A phenylalanine on a loop of the target is the landmark of this site, and the starting binder gathers several side chains around it. The target is an N-acetylmuramoyl-L-alanine amidase from Flavobacteriia, a member of a family of enzymes that cut the peptidoglycan of bacterial cell walls. The binder is a small helical protein. All the structures here are models, and every effect on binding is a computed estimate that no experiment has yet tested.

Target: MKKYLLFILISAFSITVKANCEDLKPFTVVIDRGHDAVDRGAIVEDESEYEILAALVAEITGELTGDLNVIYHNPTGEHLTIEERAAQINALKPDLVISIHMGFSDNGPRQAAIILNDKNLEFEKSKEHASSLITHLTKDAYFSTIRTEVNGMALLEKVNSAAFILEIGNMNAARDRYYLQSNGSKRVSINFTAFLNDLN
Starting binder: MPSDLSDEERRELRERAIEAAREFLRDNPDASDEEIAEAYIRASGGRLLSADIYASIRELSGASGEDSRIARALYEYLRRNY

Backbone model:
């Protein structure tokens, strides 16, 4: 009887200690900017997707507070294969990865989308986080509708965490290239940062 | 490695890659988007940048049904690989 009582007390203590340690870890977000300094993505009228996105992501990551850890992956734009990019991101052990691109279509300006991949191991968490980002970003009337689709870059399959792609703006629309390089970059950055600050 | 080609060399290679995709599609009218994009990539020897593929899509836009199929195939290729 005394033997079983001592065993129960030891087991309960161990469980309690583990739960408390896990609650102290910061939620880690990796922000990945599409393309790189060598292969710059879409280039339209001498404007590159890489350069527009590099400035936008630098603005997003410039002011963050709280218990959240946000890492800007590859800020110098080193050329990486998809495999190298995924391996570097996975080594950071993130809870969420957001890869930021622009779209490229004949649909005109004010385009934005979320891309999910149902082969991602954390697909349901990815959907939940993407829904939250949409709620924040659509506070900007310029991007009042953001569609979601299941299809995507190989990166989303290769990362081990929850992950999605944000396609913000249409690179084939001059108005969107201008918006994201002017007042629009600040509006997107404020709303994206509010989303990041709401993560727990 | 990324392309070591000049802008003019990339333009010429892009034109040849588009024509290879057109020829492939004419010979294989039921080809999938993946097969069409593969014909383009194979003809380019993998030496074009994503920027060059986007330029091909713009050139093919608003064109015939054949060219529209090639543009769609290239766009889906970009989304899966970049």
């Amino acid at each position: 009887m005394k033997k079983y009582l001592l065993f129960i007390l030891i087991s309960a203590f161990s469980i309690t200690v583990k739960a408390n340690c896990e609650d102290l870890k910061p939620f880690t977000v990796v922000i990945d900017r599409g393309h790189d300094a060598v292969d710059r993505g879409a280039i339209v009228e001498d404007e590159s997707e890489y350069e527009i996105l590099a400035a936008l992501v630098a603005e997003i990551t410039g002011e963050l507070t709280g218990d959240l850890n946000v890492i800007y992956h590859n800020p110098t734009g080193e050329h990486l294969t998809i495999e190298e990019r995924a391996a570097q991101i996975n080594a950071l052990k993130p809870d969420l990865v957001i890869s930021i691109h622009m779209g490229f279509s004949d649909n005109g300006p004010r385009q934005a989308a979320i891309i999910l991949n149902d082969k991602n191991l954390e697909f349901e968490k990815s959907k939940e986080h993407a829904s939250s980002l949409i709620t924040h970003l659509t506070k900007d009337a310029y991007f009042s509708t953001i569609r979601t689709e299941v299809n995507g870059m190989a990166l989303l399959e290769k990362v081990n965490s929850a992950a999605f792609i944000l396609e913000i703006g249409n690179m084939n629309a001059a108005r969107d290239r201008y918006y994201l390089q002017s007042n629009g970059s600040k509006r997107v950055s404020i709303n994206f940062t509010a989303f990041l600050n709401d993560l727990n | 490695m990324p392309s070591d080609l000049s802008d003019e060399e990339r333009r010429e290679l892009r034109e040849r890659a588009i024509e290879a995709a057109r020829e492939f599609l004419r010979d294989n009218p039921d080809a999938s988007d993946e097969e069409i994009a593969e014909a383009y990539i194979r003809a380019s020897g993998g030496r074009l940048l994503s920027a060059d593929i986007y330029a091909s899509i713009r050139e093919l836009s608003g064109a015939s049904g054949e060219d529209s199929r090639i543009a769609r195939a290239l766009y889906e290729y970009l989304r899966r690989n970049y």

The landmark is target Phe104. In the starting model, binder residues Tyr54, Ile57 and Arg58 on helix 3 and Tyr75 on helix 4 all pack against it. To one side, binder Ser50 hydrogen-bonds to target Asp39; to the other, binder Arg79 forms salt bridges with target Glu149 and Glu167. Each round changes one or more binder residues and compares the result with the parent, the best design so far.

Round 1: Arg80→Tyr and Tyr82→His

Arg80, on helix 4, shares a backbone-to-backbone hydrogen bond with target Ala154. Tyr82, the last residue of the chain, only grazes His35, Asp39 and His101 of the target. Together, the two mutations leave predicted affinity essentially unchanged, and the parent stays. Tyr80 keeps the bond to Ala154 and adds packing on Gly152 and Ala154, while His82 still makes only marginal contact. The bond at position 80 probably survives because it belongs to the backbone, not the side chain.

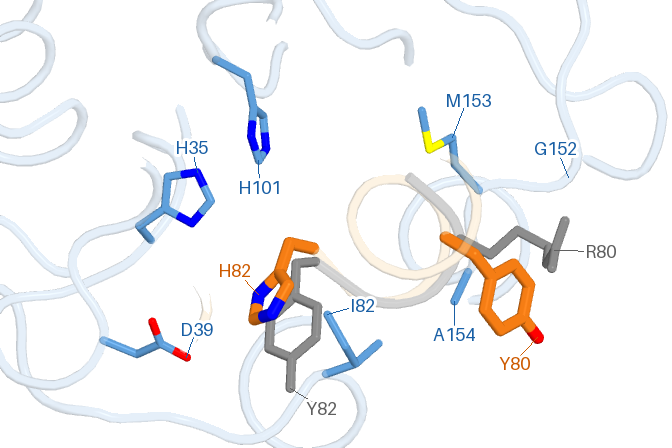
Close-up of Arg80→Tyr and Tyr82→His near target His101, Gly152 and Ala154, with old side chains gray, new ones orange and target residues blue. The close-ups each come from a single predicted structure, whose polar contacts are dashed; the text goes by what most predictions agree on, which may be fewer bonds.

Round 2: Asn81→Gln and Tyr82→Gln

These neighbors end helix 4 and the chain. In the parent, Asn81 lightly touches target Ile82, and Tyr82 has the same glancing contacts as before. This pair is predicted to strengthen binding, and it becomes the new parent. Gln82 now hydrogen-bonds to target His101, packs on it, and pairs its backbone with Ala154 and Leu155. Gln81 gains little. A polar side chain beside a histidine is a plausible source of the gain, though the two mutations are not tested apart.

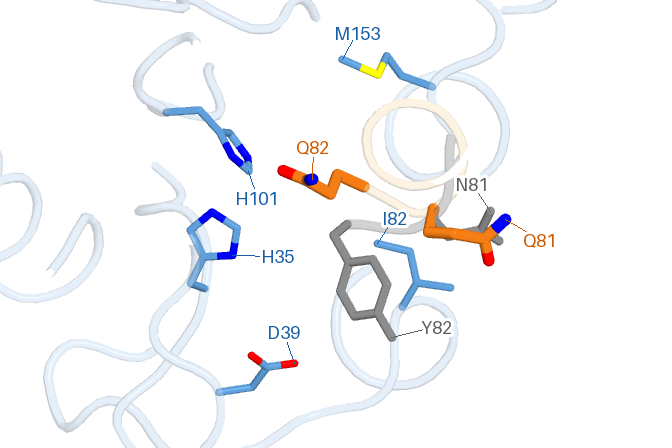
Close-up of Asn81→Gln and Tyr82→Gln near target Ile82, His101 and Met153.

Round 3: Ser50→Ile and Ile57→Pro

Both residues lie on helix 3. Ser50 hydrogen-bonds to target Asp39 through its side chain and its backbone; Ile57 packs on Phe104. The double mutation is computed to be strongly unfavorable, so the parent is kept. The model cannot place the new complex reliably, which leaves no new contacts to read. Isoleucine cannot replace the side-chain hydrogen bond and proline tends to disrupt helices, so either change could contribute.

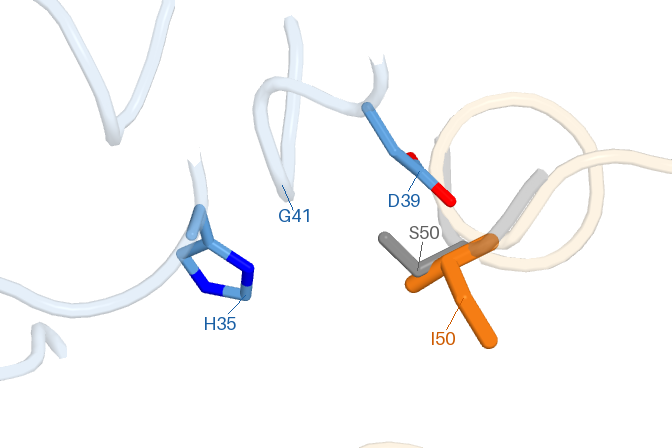
Close-up of Ser50→Ile near target Asp39 and Gly41.

Round 4: Tyr54→Arg and Glu76→Leu

Tyr54, on helix 3, packs on target Gly41, Ala42 and Phe104. Glu76, on helix 4, sits near target Asn151. Predicted affinity is much lower with both mutations, and the parent does not change. Again the modeled complex is too uncertain to give new contacts. Losing an aromatic ring next to Phe104 is a likely part of the cost, but Glu76→Leu may share it.

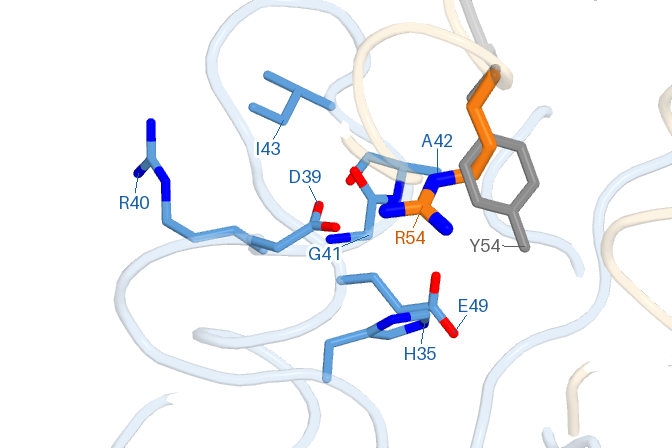
Close-up of Tyr54→Arg, laid onto the earlier design's pose, near target Gly41, Ala42 and Glu49.

Round 5: Tyr54→Ile and Arg58→Trp

Here Tyr54 changes again, this time alongside Arg58, a helix 3 residue that packs on target Val44 and Phe104 and hydrogen-bonds to Asn172. The pair is predicted to weaken binding severely, and the parent remains in place. No trustworthy arrangement emerges for either new side chain. Isoleucine is greasy but not aromatic, so it may be a poor stand-in for tyrosine; the bulky tryptophan could be equally to blame.

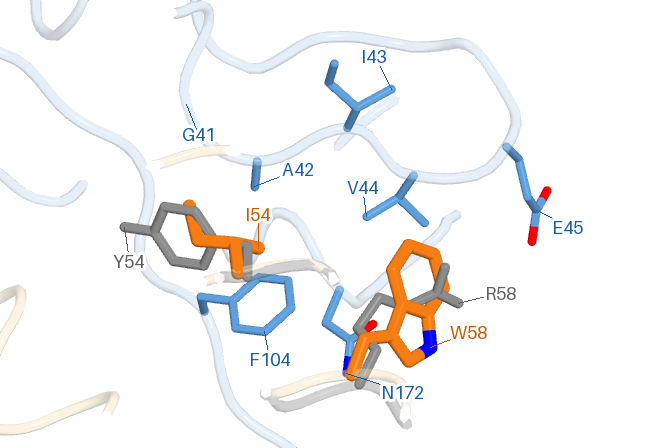
Close-up of Tyr54→Ile and Arg58→Trp, laid onto the earlier design's pose, near target Ala42, Phe104 and Asn172.

Round 6: Ser61→Arg

Ser61 lies in the loop after helix 3 and just brushes target Asp106. With this single mutation, predicted affinity increases clearly, and the arginine is carried forward. Arg61 forms a salt bridge with Asp106, hydrogen-bonds to the backbone of Phe104, and packs along Phe104, Ser105 and Asp106. A long, positive side chain facing an aspartate is the likely reason.

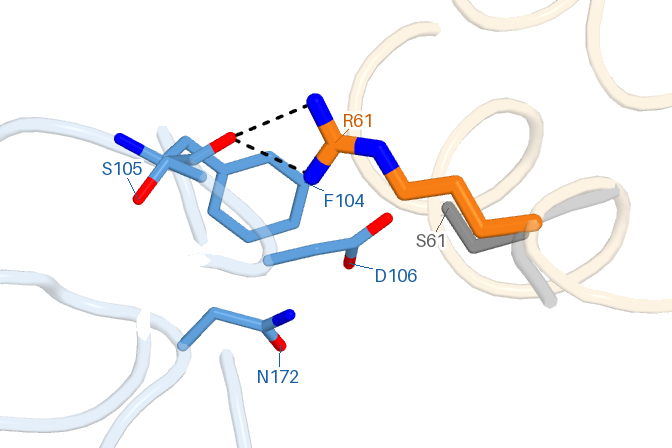
Close-up of Ser61→Arg near target Phe104, Ser105 and Asp106.

Round 7: Ser50→Asn

Ser50 still holds target Asp39 with both side-chain and backbone hydrogen bonds. Changing it alone tests the position directly. The mutation is computed to be highly unfavorable, and the parent keeps its serine. Asn50 still hydrogen-bonds to Asp39 through its side chain and packs on it, but the backbone hydrogen bond is gone. Asparagine's larger size may prevent the close fit that serine allows.

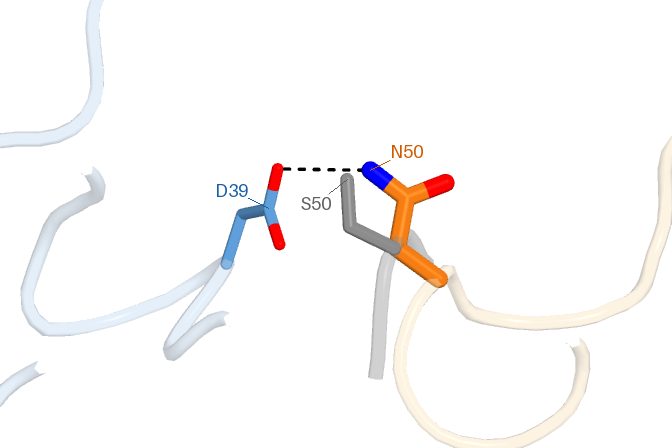
Close-up of Ser50→Asn near target Asp39.

Round 8: Glu76→Leu and Gln81→Glu

In the current parent, Glu76 hydrogen-bonds to target Asn151, and Gln81 lightly touches Ile82 and Ala154. Predicted affinity decreases with this pair, so neither is kept. Leu76 makes no lasting contact and Glu81 only a faint one. Hydrogen bonds also vanish nearby: Tyr75 to the backbone of Phe104, Arg80 to Ala154, and Gln82 to His101. That wider loss may explain the drop, but it cannot be assigned to one mutation.

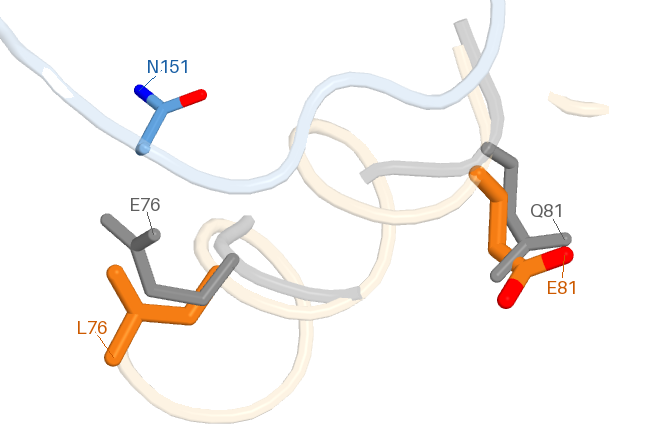
Close-up of Glu76→Leu and Gln81→Glu near target Asn151.

Round 9: Pro2→Asp, Glu76→Asn and Arg79→Tyr

Pro2, near the start of the chain, packs on target Val38 and His79. Glu76 bonds to Asn151, and Arg79 bridges Glu149 and Glu167 while packing on Met153. The trio is predicted to weaken binding, and the parent stands. Asp2 and Asn76 make no steady contact. Tyr79 packs on Asn151 and Met153, hydrogen-bonds to Glu167, and gains a backbone bond to Ala154, but Arg80 loses its own. An uncharged tyrosine cannot form salt bridges with the two glutamates, a probable part of the loss.

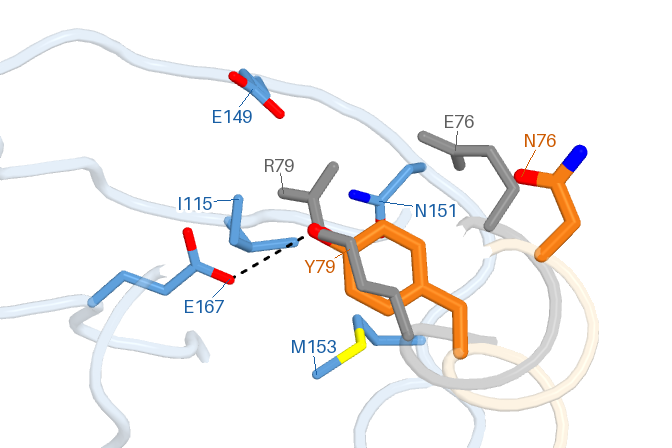
Close-up of Glu76→Asn and Arg79→Tyr near target Glu149, Asn151 and Glu167.

Round 10: Ile57→Arg, Arg58→Tyr and Gln82→Glu

Ile57 and Arg58 both pack on target Phe104, and Arg58 also hydrogen-bonds to Asn172. Gln82 is anchored at His101, Ala154 and Leu155. Combined, these mutations make predicted affinity far lower, leaving the parent unchanged. Arg57 gains a salt bridge with Asp106, Tyr58 packs on Phe104 and Asn172, and Glu82 retains its hydrogen bonds. Yet Arg61 loses its hold on Phe104. Two arginines competing around one aspartate may be the problem.

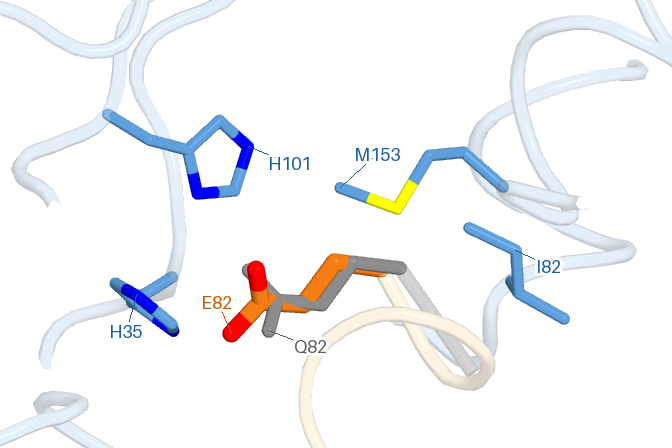
Close-up of Gln82→Glu near target His35, His101 and Met153.

Round 11: Ala51→Thr, Arg58→Ser and Ala63→Lys

Ala51, next to Ser50 on helix 3, has a backbone hydrogen bond to target Asp39 and packs on Ile43. Arg58 plays the same part as before, while Ala63, in a loop, touches nothing on the target. Binding is predicted to be stronger with all three, and they enter the new parent together. Thr51 keeps the old contacts and adds side-chain hydrogen bonds to Asp39 and to the backbone of Arg40 and Gly41. Ser58 only skims Phe104, and Lys63 remains clear of the target. Threonine's added hydroxyl is the likeliest contributor, though the three are not separated.

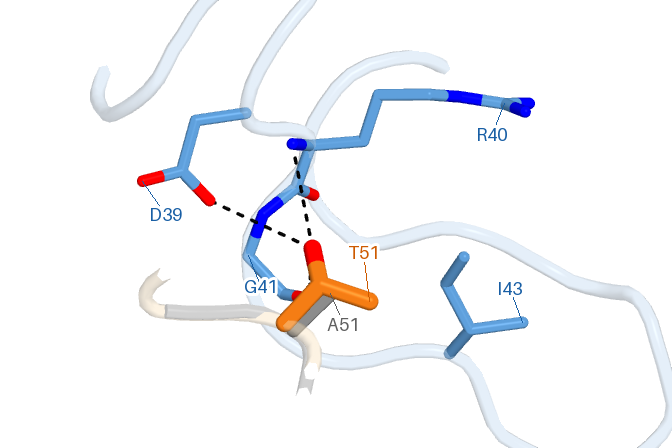
Close-up of Ala51→Thr near target Asp39, Arg40 and Gly41.

Round 12: Leu49→Ile, Arg61→Lys and Gln82→Gly

Leu49, in the loop before helix 3, packs on target Asp39. Arg61 grips Phe104, Ser105 and Asp106, and Gln82 holds His101. The set is computed to be very unfavorable, and the parent is retained. Ile49 still packs on Asp39, and Lys61 keeps the salt bridge with Asp106 but loses Phe104 and Ser105. Gly82 has no side chain with which to hold His101. The losses at 61 and 82 are both plausible causes.

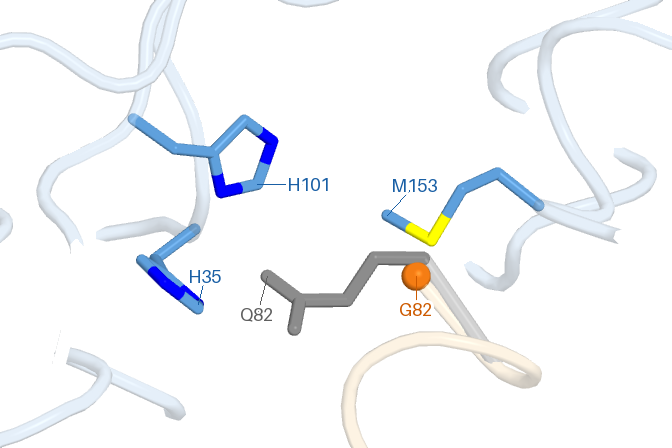
Close-up of Gln82→Gly near target His35, His101 and Met153.

Round 13: Glu15→Arg

Glu15 sits on helix 1, away from the target. Reversing its charge produces no real change in predicted affinity, so the parent stays. Arg15 makes no contact either, which fits a position outside the interface.

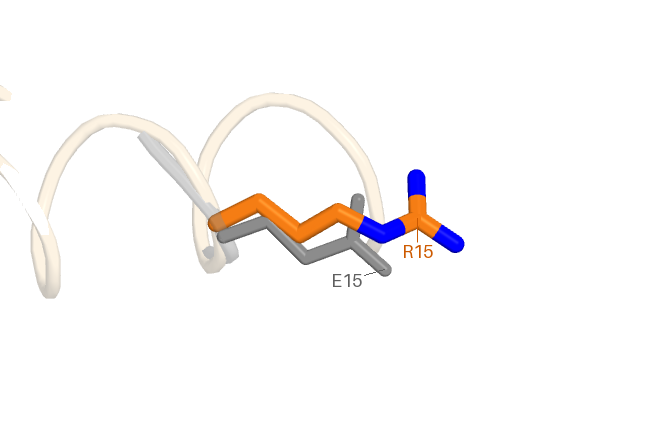
Close-up of Glu15→Arg, with no target residue near enough to be drawn.

Round 14: Ile57→Thr and Glu76→Asn

Ile57 packs on target Phe104, while Glu76 now has only a slight contact with Asn151. Predicted affinity holds level with both mutations, and the parent is kept. Thr57 still packs on Phe104; Asn76 has no steady contact. The smaller threonine seems able to preserve the useful part of this packing.

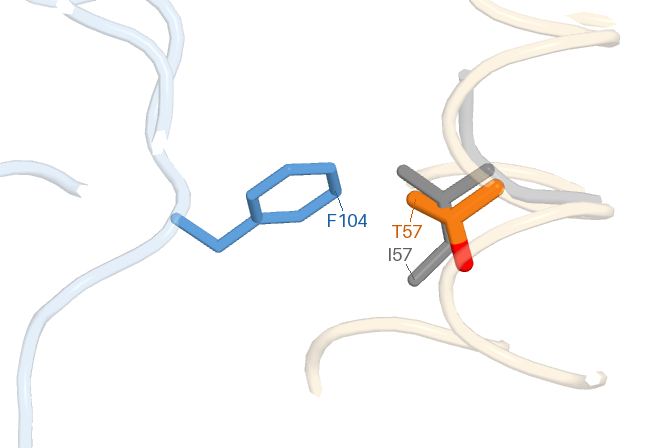
Close-up of Ile57→Thr near target Phe104.

Round 15: Ser3→Ala

Ser3, in the opening loop, barely reaches target Val38. Its replacement is predicted to be neutral, and the parent goes on unaltered. Ala3 loses even that slight contact, which was probably too weak to matter.

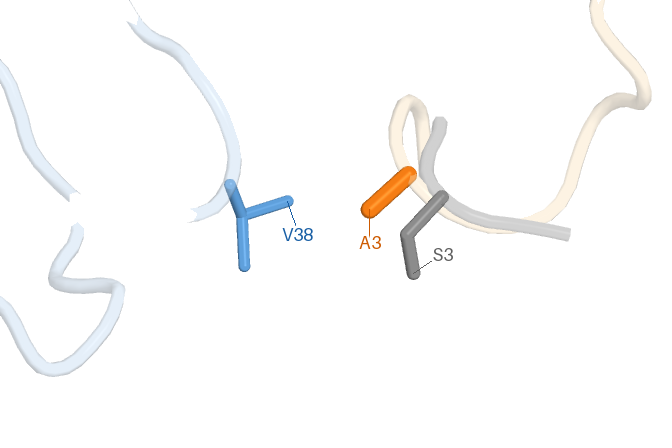
Close-up of Ser3→Ala near target Val38.

Round 16: Leu49→Ala and Gln82→Asp

Leu49 packs on target Asp39, and Gln82 holds His101 by side chain and Ala154 and Leu155 by backbone. The two mutations are predicted to weaken binding, so the parent survives. Ala49 still packs on Asp39. Asp82 packs on His101 and keeps the backbone bonds, but its hydrogen bond to His101 is lost. The shorter side chain may reach less well, although Leu49→Ala could also contribute.

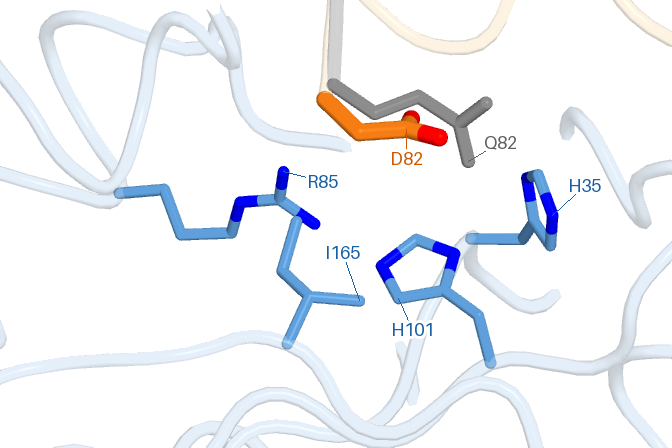
Close-up of Gln82→Asp near target His35, Arg85 and His101.

Round 17: Ser50→Tyr, Arg61→His and Gln82→Asn

This round alters three anchors at once: Ser50 at target Asp39, Arg61 at Phe104 and Asp106, and Gln82 at His101. Predicted affinity falls sharply, and the parent is unchanged. The model offers no dependable position for the new side chains. Tyrosine's bulk at position 50 is a reasonable suspect, but the round cannot single it out.

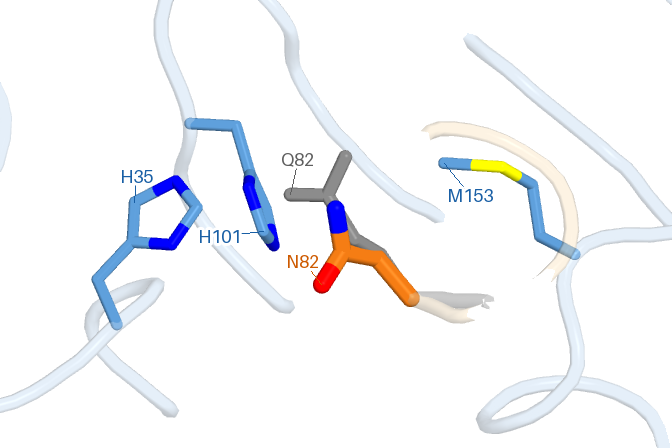
Close-up of Gln82→Asn near target His35, His101 and Met153.

Round 18: Pro2→Ala

In this parent, Pro2 no longer has a steady contact with the target. Replacing it makes no appreciable difference to predicted affinity, and the parent stays as it is. Ala2 is equally detached, so there is little interaction to lose.

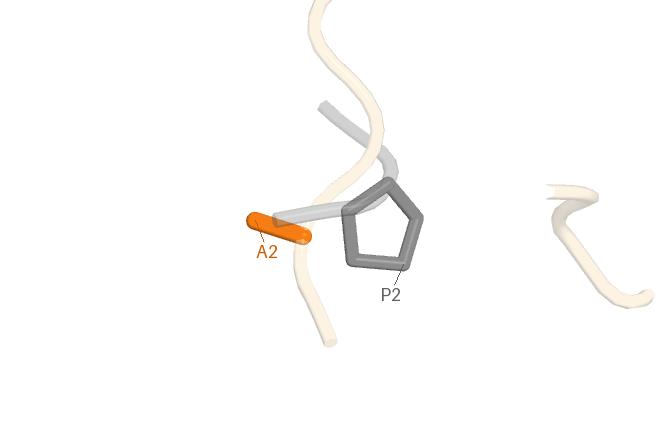
Close-up of Pro2→Ala, with no target residue near enough to be drawn.

The best design is therefore the parent set in round 11, carrying Thr51, Ser58, Arg61, Lys63, Gln81 and Gln82. Its predicted affinity is much higher than that of the starting binder.

Final binder: MPSDLSDEERRELRERAIEAAREFLRDNPDASDEEIAEAYIRASGGRLLSTDIYASISELRGKSGEDSRIARALYEYLRRQQ

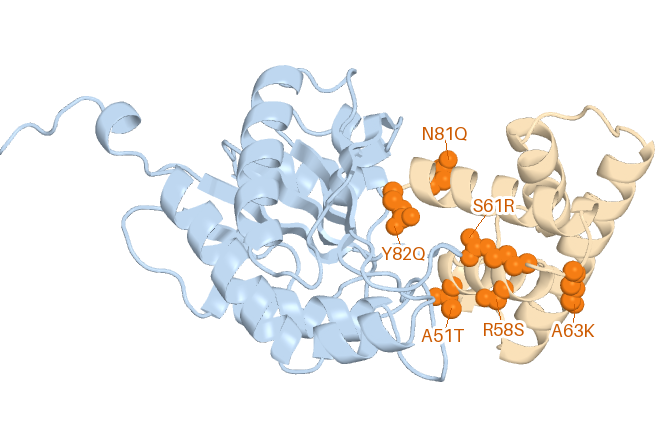
The whole final complex, with the target pale blue, the binder pale orange and the side chains that differ from the start shown as orange spheres.

What this target wants from a binder

The predictions favor a small, polar pair at the target's Asp39 loop. Serine at binder position 50 has the firmest support: asparagine alone is costly, and isoleucine and tyrosine appear only in failing combinations. Threonine at 51 looks helpful, but it arrived with two other mutations.

Around Phe104, they favor tyrosine at 54; arginine and isoleucine there both came in poor pairs. Position 57 is more tolerant, since threonine held level, but proline and arginine appeared in sets that lost heavily. Arginine at 61, beside Asp106, is supported by a single mutation. Lysine and histidine fared badly there, though never alone.

At the far edge, arginine at 79 suits the glutamate pair, and glutamine at 82 suits His101. The evidence for both comes from combined mutations. The side chain at 80 seems less important than its backbone bond.

The main things to avoid are bulk at 50, loss of the aromatic ring at 54, and a second arginine crowding Asp106. Positions 2, 3 and 15 accept the single changes tried in the final parent, so they offer little leverage on predicted binding.